Q: The target is a bacterial DUF3368 domain-containing protein.

Target sequence: MTEPVVINASPLILLSRGDHLGLLQAFASEVWVPTPVAREIRQRGPTDITARALSTTDWLRVHPELPIPESIARRRLGAGESATLAIALEHRLTAIIDDLAGRRCAEGLGLSLRGTLGIVLAAKRRGLIPAARPILADLIAGGLYLSERVLDEALRRVDE

Starting minibinder sequence: RRRKTRRERLEEVFDEMEDLFNLALDLYQIFSESGSPEEFEKFLREFIELFRELLREARRIAR

Predicted complex (target, then binder):
């Protein structure tokens, strides 16, 4: 059993919209969703694809929010980012987060981090998917903002 | 289609620089796990060149 990872709202929404939520299980058997992140997703409504995934997916575990350390609070991040980082810091877990300010905070704390793009690239390099390009296309259609130049560079790194 | 303003063009370049930096963070994590320092060094050289290209473009637009 692998240790869990902690996920913020943006990567959870993007992966569920593209029907690629299962990629997370390549990195952990259980994914912790902080209460503020779960709340944000549920506010999208009971018919929202991500809200439904949260209620029907047994390996997505809602985790109580922990107190936010000053090292995180001073960065003035969103509630979901702060909660994700606080749990990851307390338990020494990988944070899955896309927001640059949150990722810089994680780096400054010495935390392991992955973004949505990084999950797809890692899955390709591990041979878990045959190609990254079609998955990234689905994610872009679902709202992942990524310039064509950076997309081309990312795909080059996985021989596509 | 409406022509983009100078500010809009600069914002696009800065957004792209942010995307490139986020890619670098993802690849750093991936390469640190695989233990491939030669592969990361090659990426880093290409990243620096892409970043320089974006910086030159921003300066040209701002001129």
């Amino acid at each position: 059993m692998t240790e869990p990872v902690v996920i913020n709202a943006s990567p959870l929404i993007l992966l569920s919209r593209g029907d690629h939520l299962g990629l997370l299980q390549a990195f952990a058997s259980e994914v912790w969703v902080p209460t503020p992140v779960a709340r944000e997703i549920r506010q999208r409504g009971p018919t929202d694809i991500t809200a439904r995934a949260l209620s029907t997916t047994d390996w997505l575990r809602v985790h109580p929010e922990l107190p936010i350390p000053e090292s995180i609070a001073r960065r003035r991040l969103g509630a979901g980012e702060s909660a994700t980082l606080a749990i990851a810091l307390e338990h020494r877990l990988t944070a899955i987060i896309d927001d640059l300010a949150g990722r810089r905070c994680a780096e400054g704390l010495g935390l392991s981090l992955r973004g949505t793009l990084g999950i797809v690239l890692a899955a390709k390099r591990r041979g878990l998917i045959p190609a990254a390009r079609p998955i990234l296309a689905d994610l872009i259609a679902g709202g992942l903002y990524l310039s064509e130049r950076v997309l081309d560079e990312a795909l080059r790194r996985v021989d596509e | 289609r409406r022509r983009k303003t100078r500010r809009e063009r600069l914002e696009e370049v800065f957004d792209e620089m942010e995307d490139l930096f986020n890619l670098a963070l993802d690849l750093y994590q991936i390469f640190s796990e695989s233990g491939s320092p030669e592969e990361f060094e090659k990426f880093l050289r290409e990243f620096i060149e892409l970043f320089r290209e974006l910086l030159r473009e921003a300066r040209r637009i701002a001129r």

A: Every structure and outcome here is a computed prediction rather than a laboratory measurement.

Q: With the starting binder as the reference, could the mutation S34E boost affinity for the target?

A: Yes, it is predicted to boost binding. Ser34, on the binder's first helix, only grazes the target's Arg125, whereas the longer, negatively charged glutamate forms a salt bridge with it. That pairing seems to outweigh the loss of Arg125's contacts with binder residues Ile30 and Glu39. This variant becomes the reference.

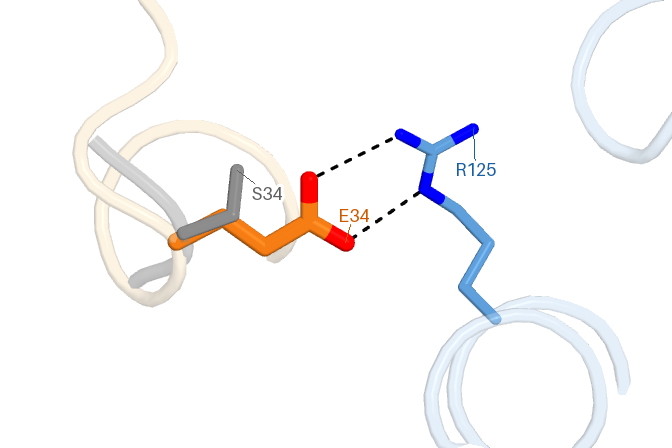
S34E beside the target's Arg125, with the old side chain in gray, the new one in orange and target residues in blue. Dashes in these pictures mark polar contacts in a single prediction; the text goes by what most predictions agree on, which may be fewer bonds.

Q: Is N22K deleterious to binding?

A: No, it is predicted to be neutral. Asn22, on the first helix, lies against the target's Arg103 and hydrogen bonds to it. Lysine keeps the packing and the backbone hydrogen bond, trades the side-chain bond for one to the backbone of target Asp98, and also meets target Leu100. The exchange appears even, and the reference stays.

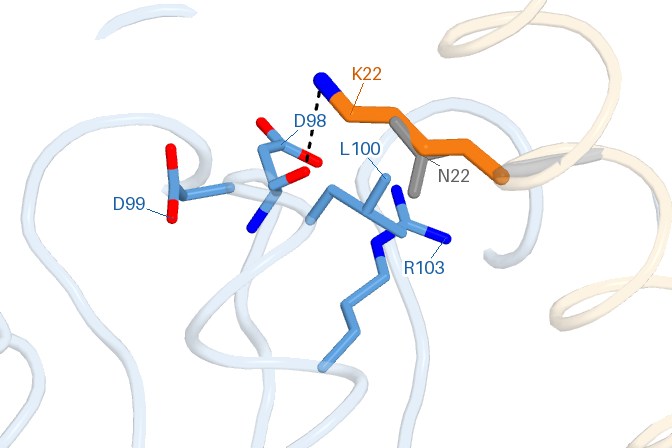
N22K with target residues Asp98, Leu100 and Arg103.

Q: Which label fits L27P: beneficial, detrimental or neutral?

A: Detrimental, and severely so in the prediction. Leu27 rests against the target's Arg157, but with proline the binder cannot be placed reliably on the target. Proline lacks the backbone NH that helical hydrogen bonding needs, so it probably distorts the first helix, which carries most of the interface. Leu27 stays.

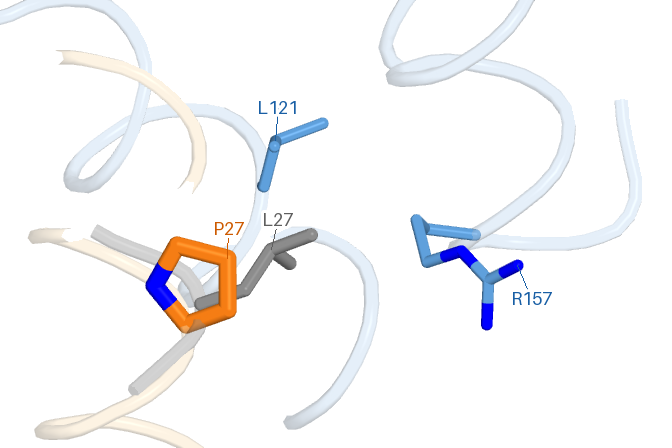
L27P with target residues Leu121 and Arg157.

Q: Is it true that E53Q would leave binding unaffected?

A: Yes, predicted binding is essentially unaffected. On the binder's second helix, Glu53 makes a salt bridge with the target's Arg149. Glutamine, similar in size but uncharged, makes a hydrogen bond instead, which apparently serves about as well. The mutation is not carried forward.

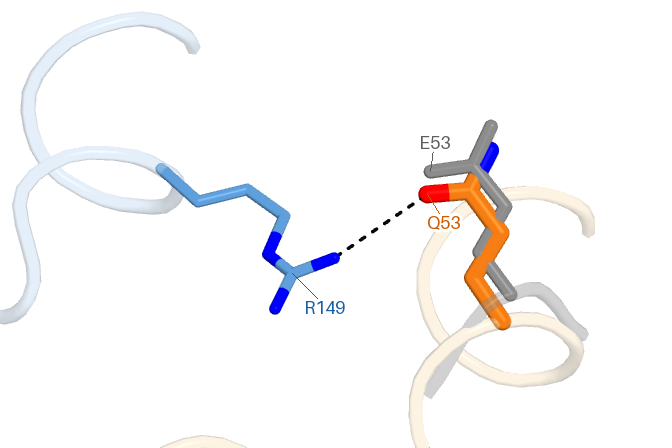
E53Q beside the target's Arg149.

Q: Would the L20E variant bind any differently from the reference?

A: Yes, it is expected to bind far more weakly. Leu20, on the first helix, only brushes the target's Val150. Glutamate lies more closely against it, but binder residues Asp19, Asn22 and Leu23 lose their packing with target Leu146, Arg103 and Leu117, respectively. A charge beside a hydrophobic patch is probably costly to strip of water, and may unsettle its neighbors. Leucine is retained.

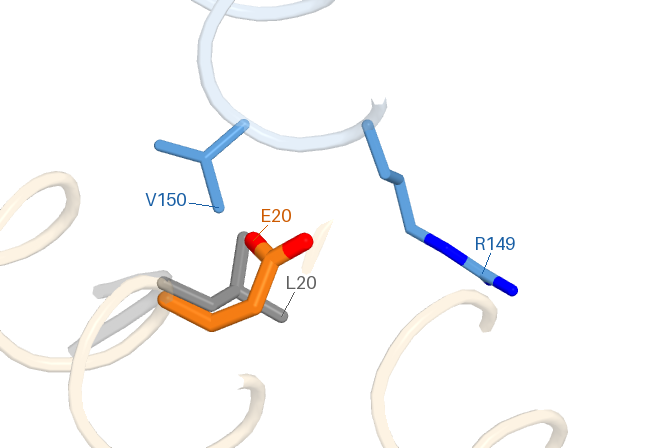
L20E with target residues Arg149 and Val150.

Q: Could E16G strengthen the binder's hold on the target?

A: No, it is predicted to reduce binding. Glu16, on the first helix, hydrogen bonds to the target's Ser147 and forms a salt bridge with its Arg149, lying against both. Glycine has no side chain to do this and makes no lasting contact; its flexibility may also loosen the helix. The reference keeps Glu16.

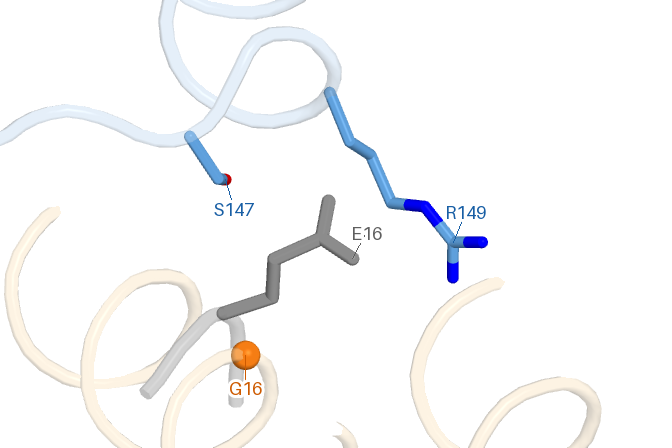
E16G with target residues Ser147 and Arg149.

Q: Is D26L harmful to binding?

A: Yes, it is predicted to be very harmful. Asp26, on the first helix, pairs with the target's Arg103 and hydrogen bonds to the target backbone at Gly115 and Gly118. Leucine can do neither, and no dependable bound arrangement emerges. This suggests that the aspartate is a polar anchor that positions the binder, and it stays.

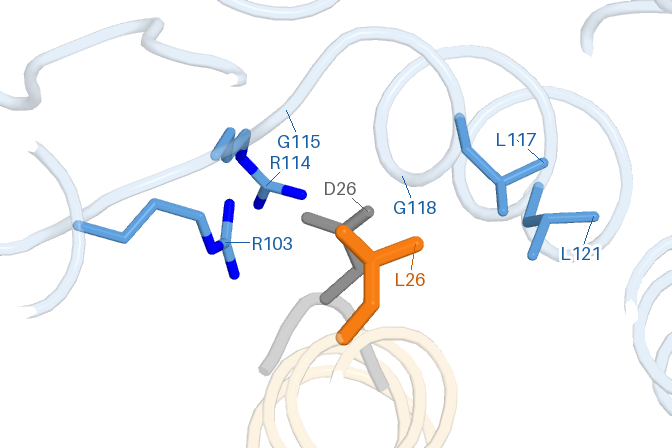
D26L among target residues including Arg103, Gly115 and Gly118.

Q: Would you label E34K beneficial, detrimental or neutral?

A: Detrimental, with a large drop in predicted binding. The salt bridge from binder Glu34 to target Arg125 disappears, and lysine hardly meets the arginine, presumably because both are positive. The binder's Glu39 resumes its own bridge to Arg125 without making up the loss. Together with the starting serine, this points to a preference for negative charge here, and Glu34 remains.

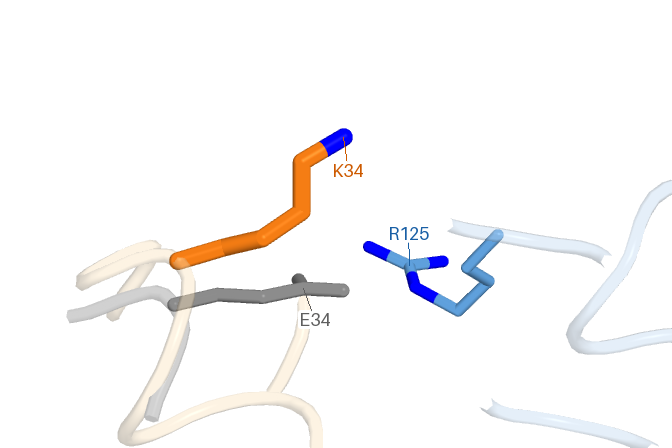
E34K beside the target's Arg125.

Q: Is it true that E39Y would make no difference to binding?

A: Yes, computed binding is about level. In the reference, Glu39 on the second helix has only a glancing contact with the target's Arg125, and so does tyrosine. The binder's Ile30 regains its packing against Arg125, while its Glu46 loses a salt bridge to target Arg156. Position 39 looks peripheral once Glu34 is present, and the reference is unchanged.

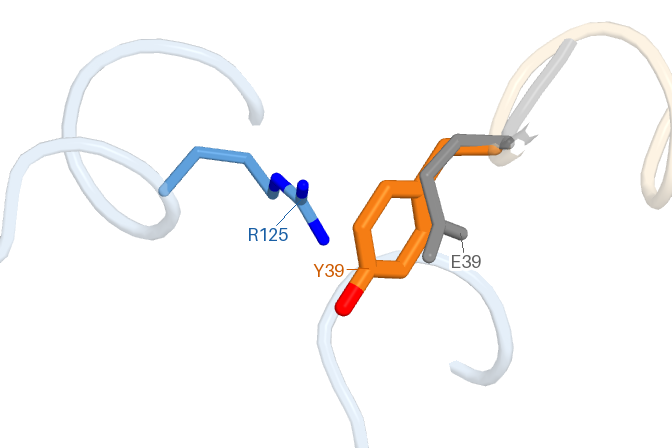
E39Y beside the target's Arg125.

Q: Would F31L change how well the binder holds the target?

A: Yes, the modelled hold is weaker. Phe31, on the first helix, lies against the target's Arg125, which leucine scarcely reaches. An aromatic ring offers arginine a broad, flat surface that a smaller branched side chain probably cannot replace. New salt bridges appear elsewhere, but other packing is lost, including that of binder Phe43 on target Glu153. Phe31 is kept.

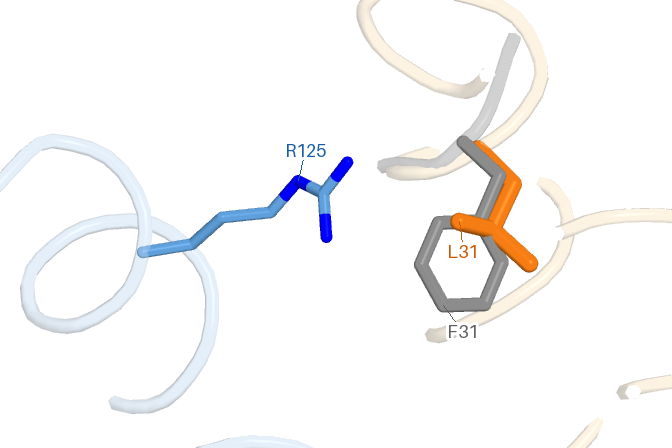
F31L beside the target's Arg125.

Q: Could E46S raise affinity for the target?

A: Yes, predicted affinity rises. Glu46, on the second helix, forms salt bridges with the target's Arg156 and Arg157, but also presses against its like-charged Glu153. Small, neutral serine gives up those bridges and only skims Glu153 and Arg157. Relief from repulsion plausibly outweighs the lost attraction. This variant, carrying S34E and E46S, becomes the reference.

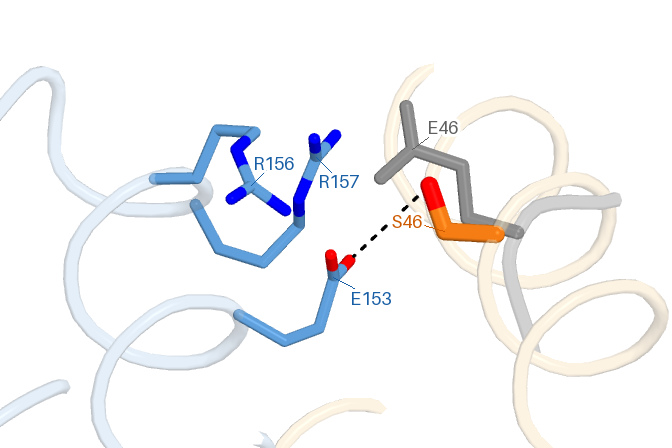
E46S with target residues Glu153, Arg156 and Arg157.

Q: Is L27W deleterious to binding?

A: Yes, it is predicted to be strongly deleterious. Tryptophan keeps leucine's contact with the target's Arg157 and extends to its Arg125, but the binder's Phe31 loses its place against that second arginine. The bulky ring may be crowding out a useful neighbor. Considering proline as well, the site seems to suit a medium-sized, helix-friendly residue, and Leu27 stays.

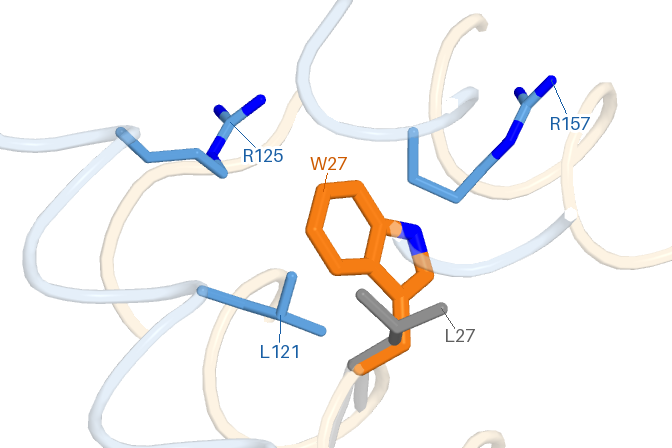
L27W with target residues Leu121, Arg125 and Arg157.

Q: Choose one label for L25M: beneficial, detrimental or neutral.

A: Neutral, according to the prediction. Leu25, on the first helix, sits against the target's Arg103. The longer, more flexible methionine preserves that contact and also reaches target Glu107. Either nonpolar side chain seems adequate, as the added contact brings no clear gain. The reference keeps leucine.

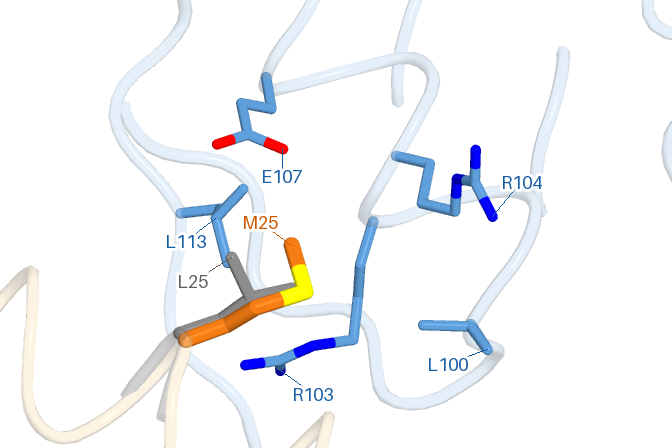
L25M among target residues including Arg103 and Glu107.

Q: With Ser46 now in the binder, is it true that E53Q would leave binding unaffected?

A: Yes, predicted binding is again essentially unaffected. The salt bridge to the target's Arg149 becomes a hydrogen bond, and no other contact shifts. On both backgrounds a polar partner for that arginine appears to be enough at this position. Glu53 is retained.

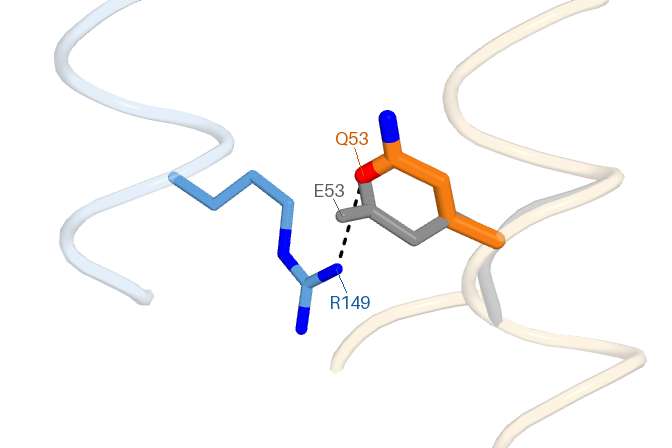
E53Q beside the target's Arg149.

Q: And would N22K, made on this reference, bind any differently from it?

A: No, essentially no differently in the prediction. Lysine again replaces asparagine's side-chain hydrogen bond to target Arg103 with one to the backbone of target Asp98, and lies along the target's Leu100 and Arg103. Binder residues Asp19 and Gln29 lose contacts with target Leu146 and Ser112, respectively. Gains and losses seem to cancel, and the mutation is set aside.

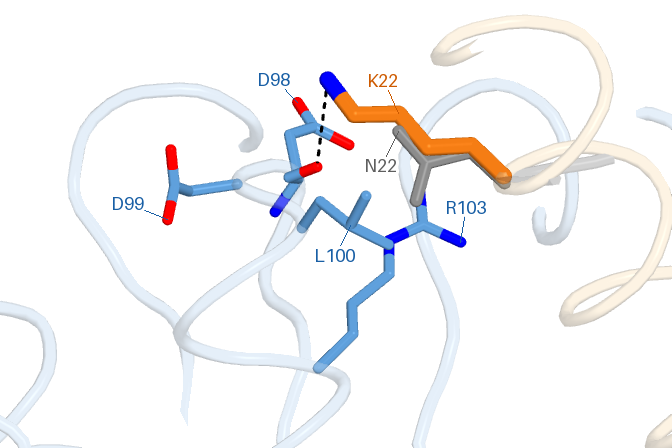
N22K with target residues Asp98, Leu100 and Arg103.

Q: Could F43H boost binding?

A: No, it is expected to reduce binding. Phe43, on the second helix, rests on the target's Glu153 and Arg157. Histidine exchanges that packing for a hydrogen bond to Arg157. Binder residues Ser46 and Phe47 also gain contacts with that arginine, while the binder's Leu50 comes away from target Arg149. The larger nonpolar ring apparently contributes more than these additions, and Phe43 stays.

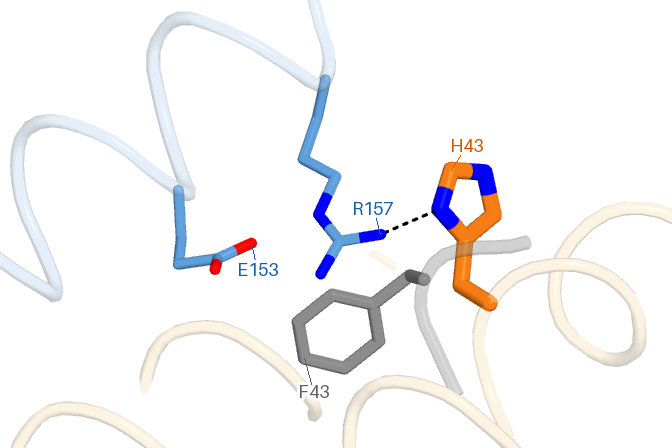
F43H with target residues Glu153 and Arg157.

Q: Is F43E damaging to binding?

A: Yes, it is predicted to be damaging. Glutamate still lies against the target's Arg157 and adds a salt bridge to it, but loses phenylalanine's packing on target Glu153, whose charge it shares. As with histidine, a new polar interaction seems a poor substitute for a hydrophobic surface spanning both target residues. The reference is unchanged.

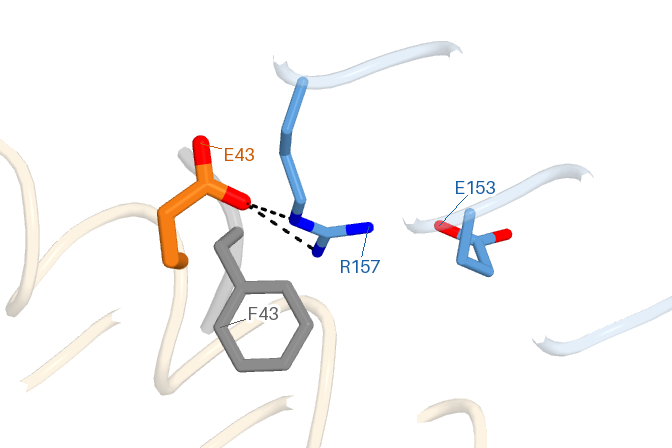
F43E with target residues Glu153 and Arg157.

Q: Is it true that N22S would leave binding as it is?

A: Yes, modelled binding is about the same. Serine gives up asparagine's packing and side-chain hydrogen bond with the target's Arg103, leaving the backbone hydrogen bond. Asparagine, lysine and serine all keep that bond, which may explain why the side chain matters so little here. Asn22 remains.

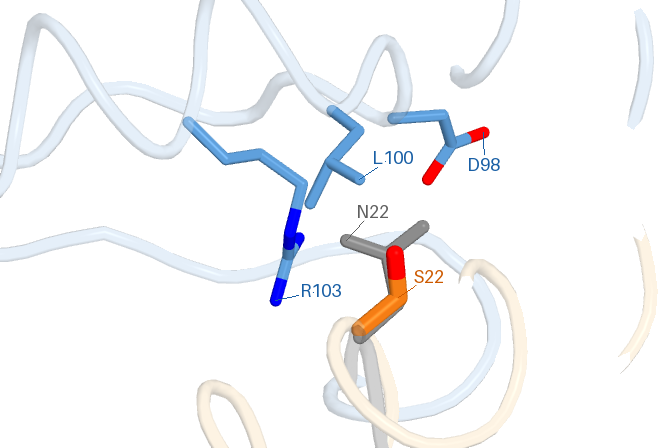
N22S with target residues Asp98, Leu100 and Arg103.

Q: Would the E16P variant bind any differently from the reference?

A: Yes, it is predicted to bind much more weakly. Proline still touches the target's Ser147, but loses glutamate's hydrogen bond to it and all contact with target Arg149. A new hydrogen bond from binder Asp19 to Ser147 does not compensate. Like glycine, proline removes the polar interactions, and it probably strains the first helix too. Glu16 is kept.

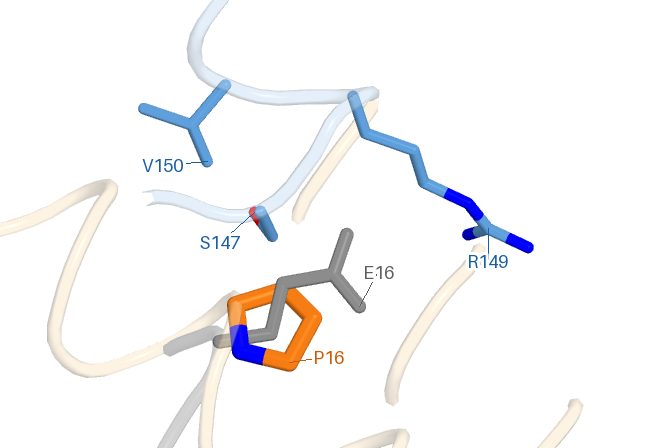
E16P with target residues Ser147, Arg149 and Val150.

Q: Which design comes out best overall?

A: The one carrying S34E and E46S. It is predicted to bind far better than the starting binder, and its interface is modelled with confidence.

Final sequence: RRRKTRRERLEEVFDEMEDLFNLALDLYQIFSEEGSPEEFEKFLRSFIELFRELLREARRIAR

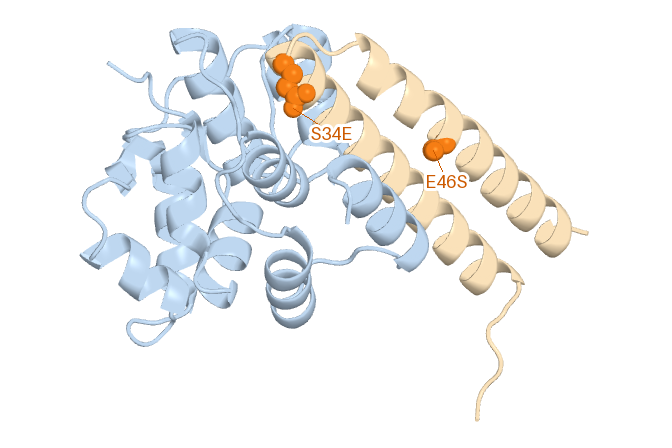
The whole final complex, with the target in pale blue, the binder in pale orange and the side chains changed by S34E and E46S as orange spheres.

Q: What does this target want from a binder?

A: The predictions favor an intact first helix that presents acidic side chains to an arginine-rich surface. The binder's Asp26 engages target Arg103 and the backbone at Gly115 and Gly118, its Glu16 engages target Ser147 and Arg149, and its Glu34 engages target Arg125.

They also favor well-fitted hydrophobic residues on the binder: Leu20 near target Val150, Leu27 against target Arg157, Phe31 against target Arg125, and Phe43 across target Glu153 and Arg157. Binder residues Asp19, Leu23, Ile30 and Glu33 also line the interface, though no variant tests them. At binder position 46, close to target Glu153, small neutral serine is preferred to glutamate, while positions 22, 25, 39 and 53 tolerate the substitutions tried.

On the binder, the predictions argue against proline at 16 or 27, glycine at 16, an acid at 20, a nonpolar replacement for Asp26, a bulky ring at 27, loss of the ring at 31, a positive charge at 34 and polar residues at 43. An added contact or salt bridge is no guarantee of better predicted binding, since its value seems to depend on the charges around it and the packing it displaces.